# Nanobody substitutions against an acidic helical site on a HicB-family protein

The most distinctive residue at this site is a tyrosine that offers a flat aromatic surface in a neighbourhood crowded with aspartates and glutamates. A binder here has to satisfy both: grease for the ring, positive charge for the acids.

The target is a putative HicB family RNase H-like nuclease from Alteromonadales, and the binder is a nanobody. Nobody has made or tested any of these binders; the structures and the effects on binding are all computed.

Target sequence: MKKILFAGLFLTLFSSVSYSEESQVELKQAPKEYVLAVLKTCQEYAVEDEIEKDELAKYLLSCVNDELESEDYFPIKVLPKI

Starting nanobody: QVQLVESGGGSVQAGGSLRLSCAASGYTRSIKVMGWFRQAPGKEREGVAALNILFDRTYYADSVKGRFTVSLDNAKNTVYLQMNSLKPEDTALYYCAAAKRPGRNYLPEERYDYWGQGTQVTVSA

In silico complex, binder last:
């Protein structure tokens, strides 16, 4: 009876709280200057990878968002203008 | 950061079929190309099939066109190689590989960033 009241079970409730990577990650809006720098790098990759004109926008968006998400930024839906 | 594990290898008689699986784990969003390679005893490793995930394009070696099909189950992060009409010359250790950057066409072996340990396929006459 005293053992139950001192909440050995309640301490196990705290220990059952998992540190989910999703629940611990807080996303931020990327600074415009950072997005533009990443876009420039992705454009260089597109030249090296010989990405064709009609595929370029999709490639660049994928490339930029890979970097943004690796740094815990929200992805973008539209490429900024240079 | 990406691990690749092949499965589904084994022994089969000529004319038979096998389906290889390659399960990807880790940061799989970065993967843009998945490829299958094979190495027969005493030979150099060669490309068999590839899937450009970003542009949904497939590539096959001439020796396997019409017999092999590469596909992706995106929900499971798993690429498959369906091998039909198998021949003794298809006997090899089959490797799954992944690349972070696509090319215009097929990617040469050195452009792949991640490799599995391989699965054996043996085709008896």

Binder numbers simply count along the chain shown. The tyrosine is the target's Y59, and the binder's L54 (CDR2) and P102 (CDR3) pack against it. Around it, binder R29 and K32 (CDR1) pair with target E69 and D66, R57 (CDR2) with E55, and R101 and R111 (CDR3) with the E48/D49 pair. Each candidate below is built from the working design, meaning the best one so far.

## R57M and P102I

R57 in CDR2 forms a salt bridge with target E55, while P102 in CDR3 packs on Y59. This candidate makes both positions plain hydrophobics.

It is expected to be a weaker binder, so the starting nanobody remains the working design. Neither new side chain is placed with confidence. A likely factor is that methionine has no charge to offer E55, though the two substitutions are not separated.

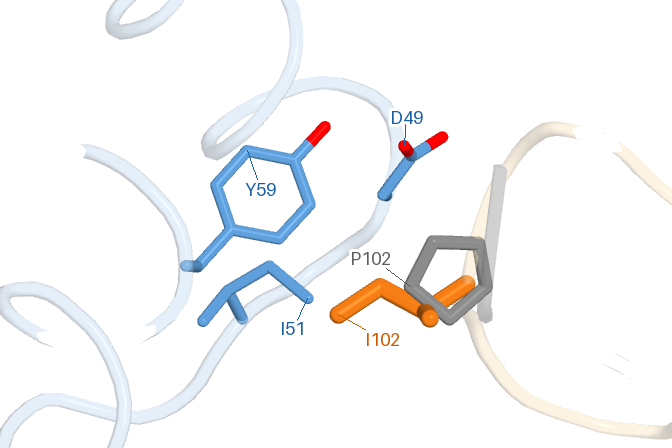
Close-up of P102I laid onto the earlier design's pose, near target D49, I51 and Y59, with the old side chain gray, the new one orange and the target's residues blue. Only one of the repeated predictions is pictured each time, with dashes for its possible hydrogen bonds; the description keeps to bonds found in a majority of the models.

## R29G and F55L

R29 in CDR1 packs on target E69 and forms a salt bridge with it. F55 in CDR2 packs on E55 and K58. Glycine replaces the first, leucine the second.

The pair is predicted to be harmful, and the working design stands. The model gives no reliable position for either replacement. Glycine cannot pair with E69, which probably contributes.

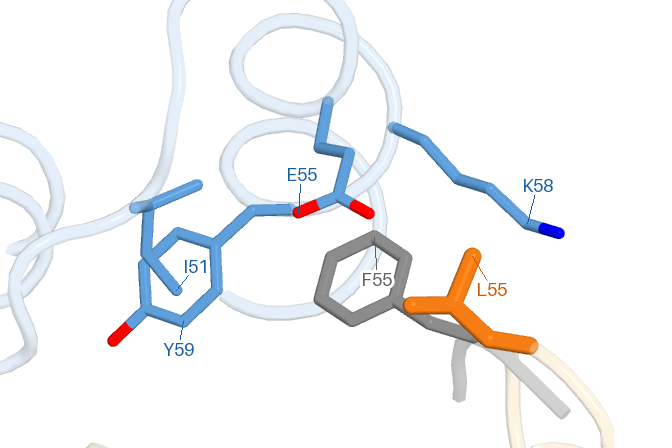
Close-up of F55L laid onto the earlier design's pose, near target I51, E55, K58 and Y59.

## F55S and P102S

Here serine replaces both F55, which packs on target E55 and K58, and P102, which packs on Y59.

By the score this candidate is inferior, and it is not carried forward. The serines have no dependable contacts in the model. Both are small and polar, so less packing surface is the plausible cost.

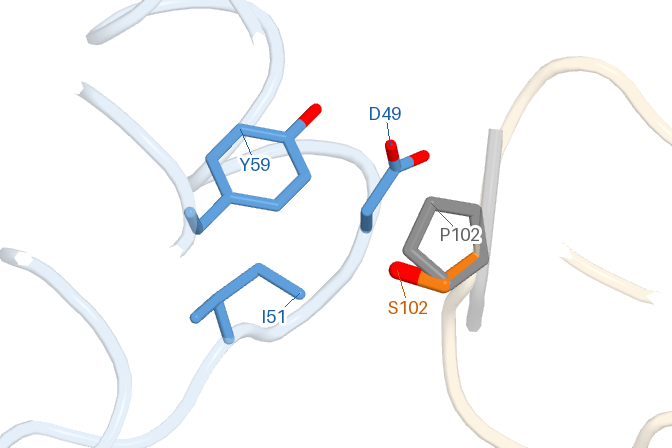
Close-up of P102S laid onto the earlier design's pose, near target D49, I51 and Y59.

## K32S, P102R and G103P

K32 in CDR1 forms a salt bridge with target D66. P102 packs on Y59, and its neighbour G103 only grazes D49. The candidate removes a charge in CDR1 and adds one in CDR3.

The modelled interaction gets weaker, leaving the working design unchanged. None of the three new residues settles into a trustworthy pose. Serine's lack of charge opposite D66 may matter, but the proline at 103 could equally be involved.

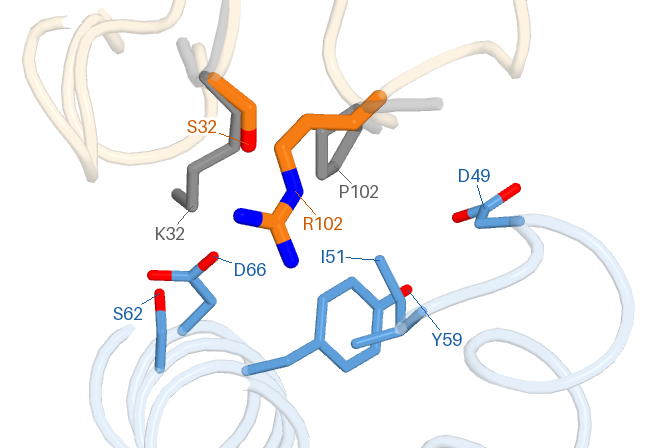
Close-up of P102R and K32S laid onto the earlier design's pose, near target D49, I51, Y59, S62 and D66.

## L54F, P102G and R111T

L54 in CDR2 packs on target Y59, and its backbone hydrogen-bonds to K58. P102 packs on the same tyrosine, and R111 in CDR3 forms a salt bridge with D49. Phenylalanine, glycine and threonine take their places.

This candidate ranks lower and is set aside. The replacements' contacts are all uncertain. Threonine is neutral, so the lost charge opposite D49 is one reasonable explanation; the effect of L54F cannot be read from this group.

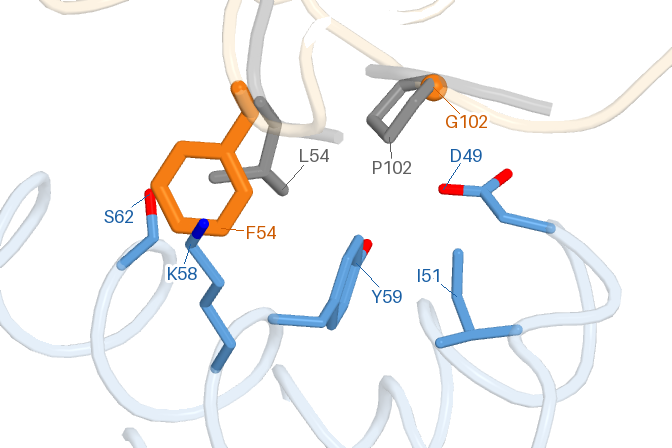
Close-up of L54F and P102G laid onto the earlier design's pose, near target D49, I51, K58, Y59 and S62.

## R29I and K32R

R29 pairs with and packs on target E69; K32 pairs with D66. One substitution removes a positive charge, while the other exchanges lysine for arginine and keeps it.

The combination is predicted to be harmful, so the working design is kept. Neither side chain has a confident placement. Since K32R preserves charge, the uncharged isoleucine facing E69 is the likelier problem, but that remains an inference.

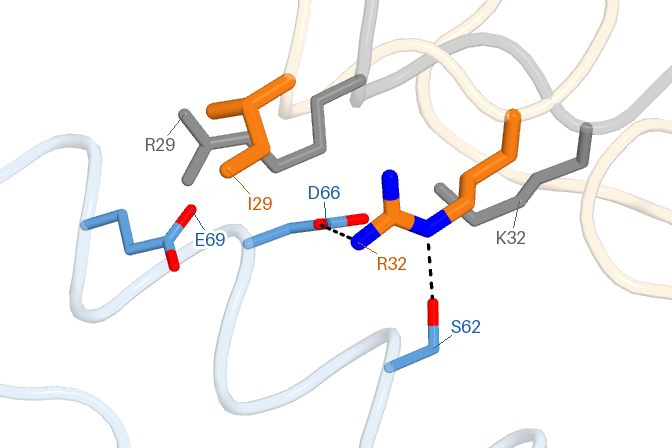
Close-up of R29I and K32R, near target S62, D66 and E69.

## R29N, R101Y and P102N

R29 serves target E69 as before. R101 in CDR3 packs on Y45 and D49 and forms salt bridges with E48 and D49. P102 packs on Y59. All three become uncharged residues.

A weaker binder is expected, and nothing is carried forward. The model commits to no new contacts. Two positive charges disappear from an acidic surface, which is probably costly.

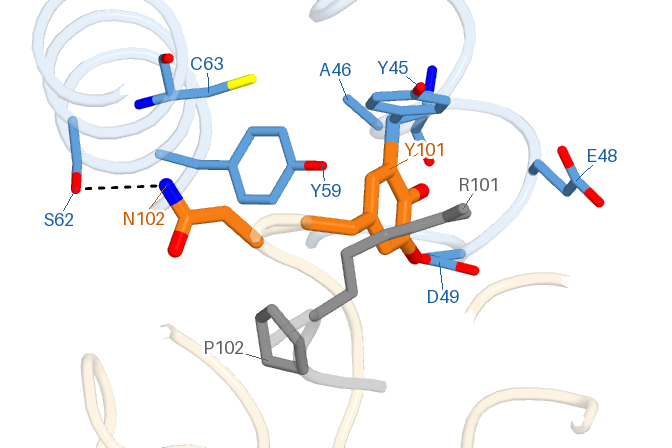
Close-up of R101Y and P102N, near target Y45, A46, E48, D49, Y59, S62 and C63.

## R29G, L54W and G103L

R29 pairs with target E69, L54 packs on Y59 while its backbone bonds to K58, and G103 lightly touches D49. The candidate drops a charge and adds bulk at the other two positions.

It proves inferior by the score, and the working design holds. No replacement has a pose worth trusting. The charge missing opposite E69 is a plausible cause, although the added bulk cannot be ruled out.

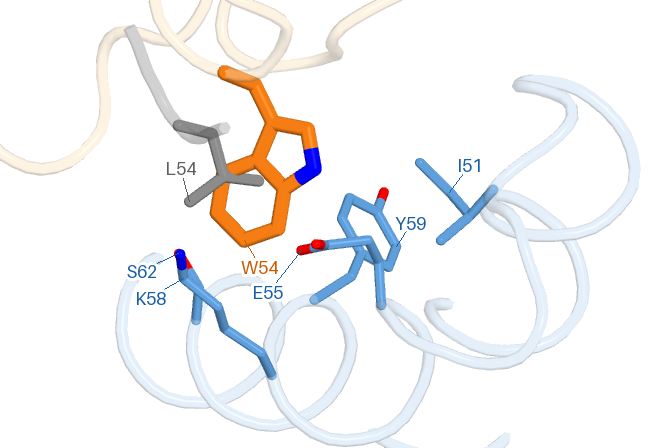
Close-up of L54W, near target I51, E55, K58, Y59 and S62.

## S30L, L54V and F55R

S30 in CDR1 has no steady contact with the target. L54 packs on Y59 and bonds to K58 through its backbone; F55 packs on E55 and K58. Leucine, valine and arginine replace them.

The modelled interaction weakens, and the candidate is dropped. All three new side chains are left unresolved. Arginine lacks phenylalanine's aromatic surface, and its charge matches that of K58, so F55R is a reasonable suspect.

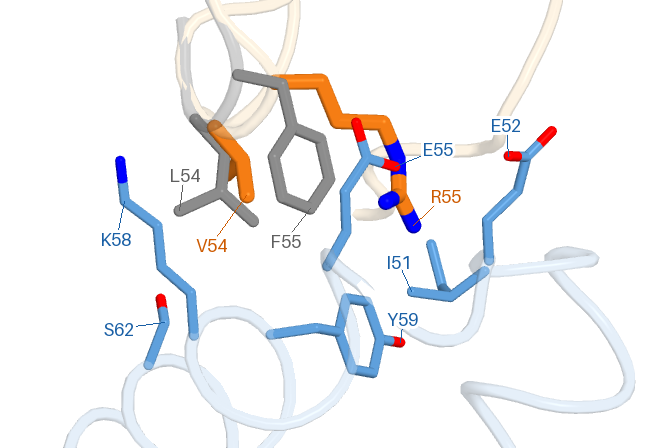
Close-up of F55R and L54V laid onto the earlier design's pose, near target I51, E52, E55, K58, Y59 and S62.

## L54I, R101H and G103A

L54 covers target Y59, R101 packs on Y45 and D49 and pairs with E48 and D49, and G103 brushes D49. Isoleucine and alanine are modest changes; histidine is a larger departure.

This candidate ranks lower, so the working design is still the starting nanobody. Its new contacts are not confidently modelled. Histidine is smaller than arginine and mostly neutral at neutral pH, which would suit the acidic pair less well.

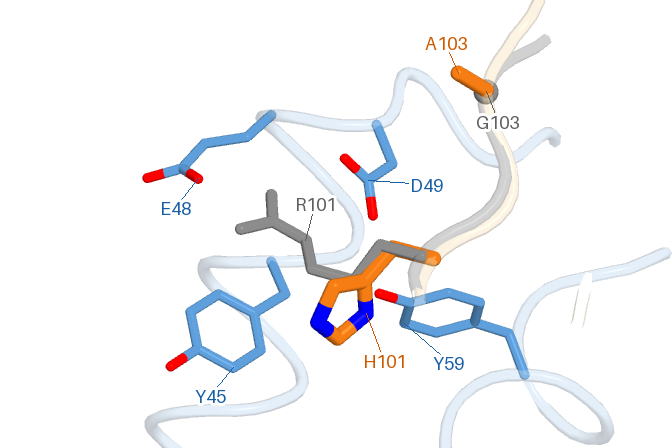
Close-up of R101H and G103A laid onto the earlier design's pose, near target Y45, E48, D49 and Y59.

## S30R and G103S

S30 has no steady target contact, and G103 only skims target D49. The candidate puts a long, positive side chain in CDR1 and a small, polar one in CDR3.

It is expected to be a stronger binder, by a plain margin, and both substitutions enter the working design. R30 now packs on D66, while S103 touches D49 as lightly as glycine did. Elsewhere, F55 gains packing on Y59, and R104 gains packing and a salt bridge with E52; R101 loses its packing on D49 but keeps its salt bridges. A positive charge near D66 is a sensible reason, though S103 is not tested separately.

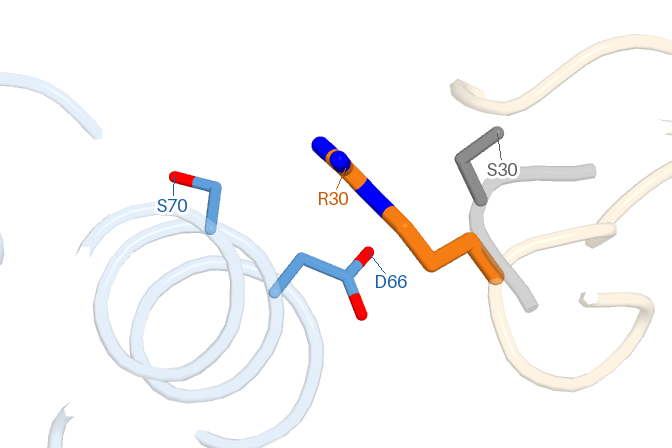
Close-up of S30R, near target D66 and S70.

## P102D and N105M

P102 still packs on target Y59, and N105 in CDR3 lies just within reach of E50. Aspartate replaces the proline and methionine the asparagine.

The pair is predicted to be harmful, and the working design keeps P102 and N105. Neither replacement is confidently placed. An added negative charge is a poor match for so acidic a surface, which makes P102D the natural suspect.

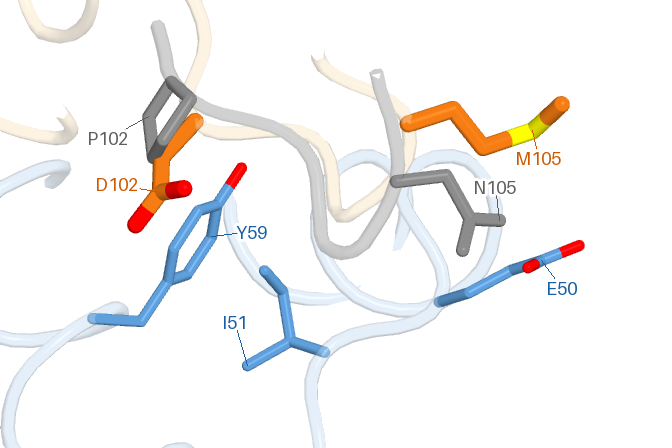
Close-up of P102D and N105M, near target E50, I51 and Y59.

## Y27W, R29G and R101E

Y27 in CDR1 hydrogen-bonds to target E69, and R29 forms a salt bridge with the same residue. R101 packs on Y45 and pairs with E48 and D49. Glutamate at 101 reverses the charge there.

The candidate is far inferior by the score and is rejected. No new contact is reliable. Glutamate would face E48 and D49 with like charge, probably a major part of the loss.

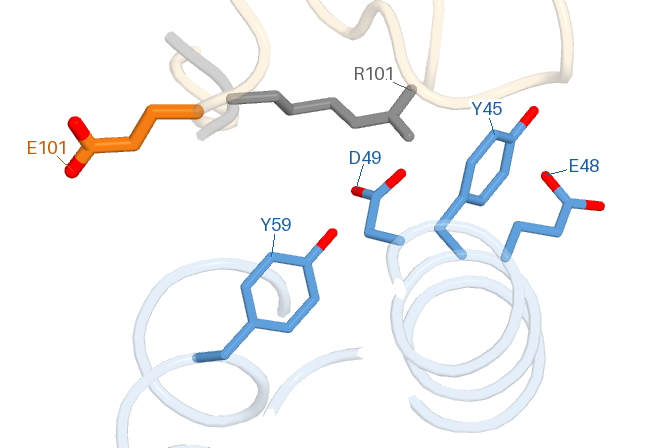
Close-up of R101E, near target Y45, E48, D49 and Y59.

## P102D and P108A

P102 packs on target Y59, whereas P108, further along CDR3, has no steady target contact. Aspartate and alanine replace the two prolines.

A much weaker binder is expected, and the working design stays put. Both new residues lack a confident pose. Aspartate's charge again suits the surface poorly, but the contacts do not explain why the drop is so large.

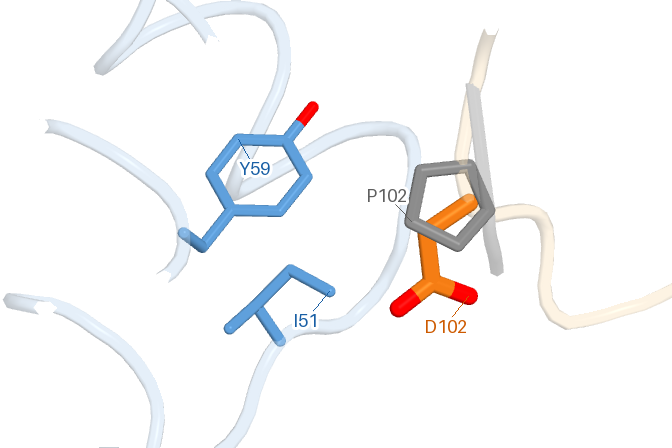
Close-up of P102D laid onto the earlier design's pose, near target I51 and Y59.

## P102D and R104N

P102 packs on target Y59. R104 in CDR3 shares a backbone-to-backbone hydrogen bond with D49, packs on E50 and E52, and forms a salt bridge with E52. The candidate has an acid at 102 and a neutral amide at 104.

It ranks lower, and neither substitution is kept. The model does not resolve their contacts. Both changes make the loop less positive, so the outcome cannot be assigned to one of them.

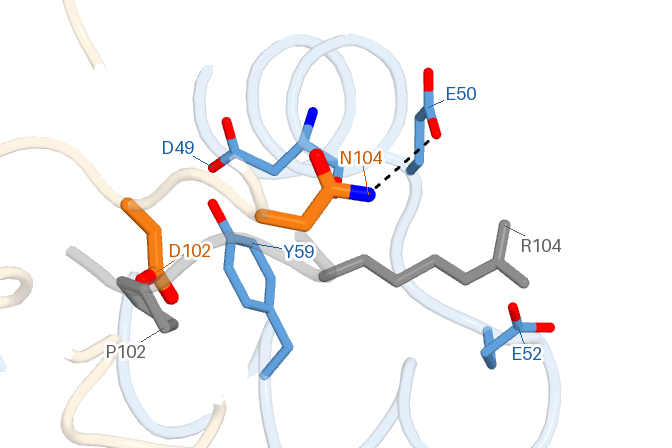
Close-up of R104N and P102D, near target D49, E50, E52 and Y59.

## R101K and R111W

R101 packs on target Y45 and pairs with E48 and D49; R111 forms a salt bridge with D49. Lysine retains the charge at 101, while tryptophan removes it at 111.

The modelled interaction gets far weaker, so both arginines remain. Neither replacement finds a secure position. The neutral tryptophan opposite D49 is a likely contributor, but the pair does not show whether lysine alone would be tolerated.

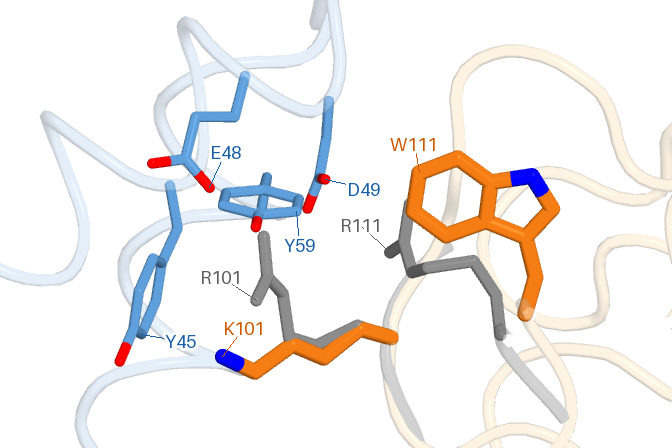
Close-up of R101K and R111W laid onto the earlier design's pose, near target Y45, E48, D49 and Y59.

## R104N, N105M and L107F

R104 has its backbone bond with target D49, its packing on E50 and E52, and its salt bridge with E52. N105 barely reaches E50, and L107 has no steady target contact. All three substitutions fall in CDR3, and P102 is left alone.

This candidate is predicted to be a far stronger binder and becomes the working design. N104 keeps the backbone bond with D49, and its side chain hydrogen-bonds to the backbone of E50 and to E55. M105 packs on E50; F107 still has no steady contact. R101 and S103 now pack on D49, and R111 adds a hydrogen bond to the backbone of E48, while L54 gives up its packing on Y59. Asparagine's polar amide plausibly makes up for the lost salt bridge, but the gain belongs to the trio.

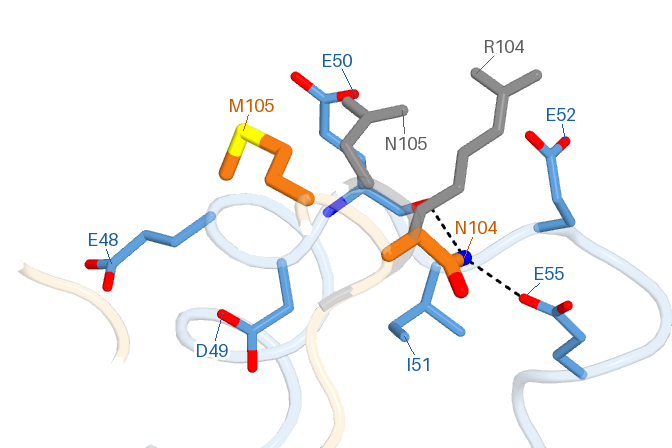
Close-up of R104N and N105M, near target E48, D49, E50, I51, E52 and E55.

## The best design

The last candidate is the best overall, predicted to bind far more strongly than the starting nanobody. It carries S30R, G103S, R104N, N105M and L107F, and its modelled interface is moderately confident.

Final nanobody: QVQLVESGGGSVQAGGSLRLSCAASGYTRRIKVMGWFRQAPGKEREGVAALNILFDRTYYADSVKGRFTVSLDNAKNTVYLQMNSLKPEDTALYYCAAAKRPSNMYFPEERYDYWGQGTQVTVSA

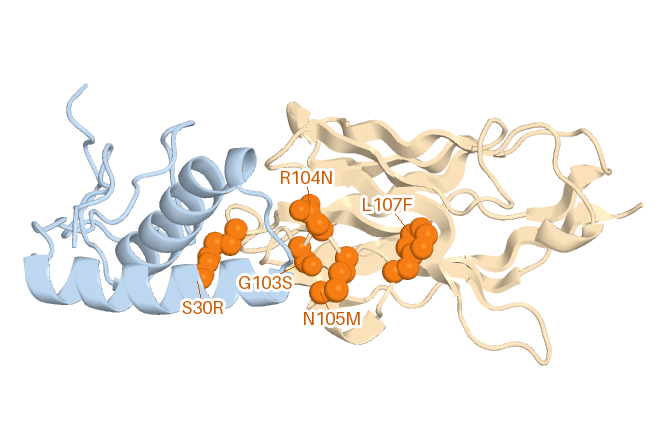
The whole final complex, with the target pale blue, the binder pale orange and the side chains that differ from the start shown as orange spheres.

## What this target wants from a binder

The predictions favor positive charge where the binder meets acids. R29 faces E69, R30 and K32 face D66, R57 faces E55, and R101 and R111 serve E48 and D49. Every candidate that neutralizes R29, R57, R101 or R111 ranks lower, as does the one that neutralizes K32, though always alongside other changes. Even charge-preserving swaps at 32 and 101 appear only in losing groups, so keeping the original residues is the safer choice.

Near Y59 and K58, the predictions favor keeping L54, F55 and P102. Hydrophobic, polar and charged replacements at 102 all appear in weaker candidates. Aspartate there is especially suspect: N105M and R104N each lose beside it, yet both belong to the far stronger trio that retains proline.

Charge is not the whole answer, because R104N trades a salt bridge for hydrogen bonds within that successful trio. At 103, serine appears in a winning pair, while proline, leucine and alanine appear only in losing groups; a small polar residue is therefore a reasonable but unproven choice. Methionine at 105 gains packing on E50, while the benefit of phenylalanine at 107 remains unexplained by contacts.

Above all, avoid adding acids to the binder's face, and avoid giving up an arginine that already has an acidic partner.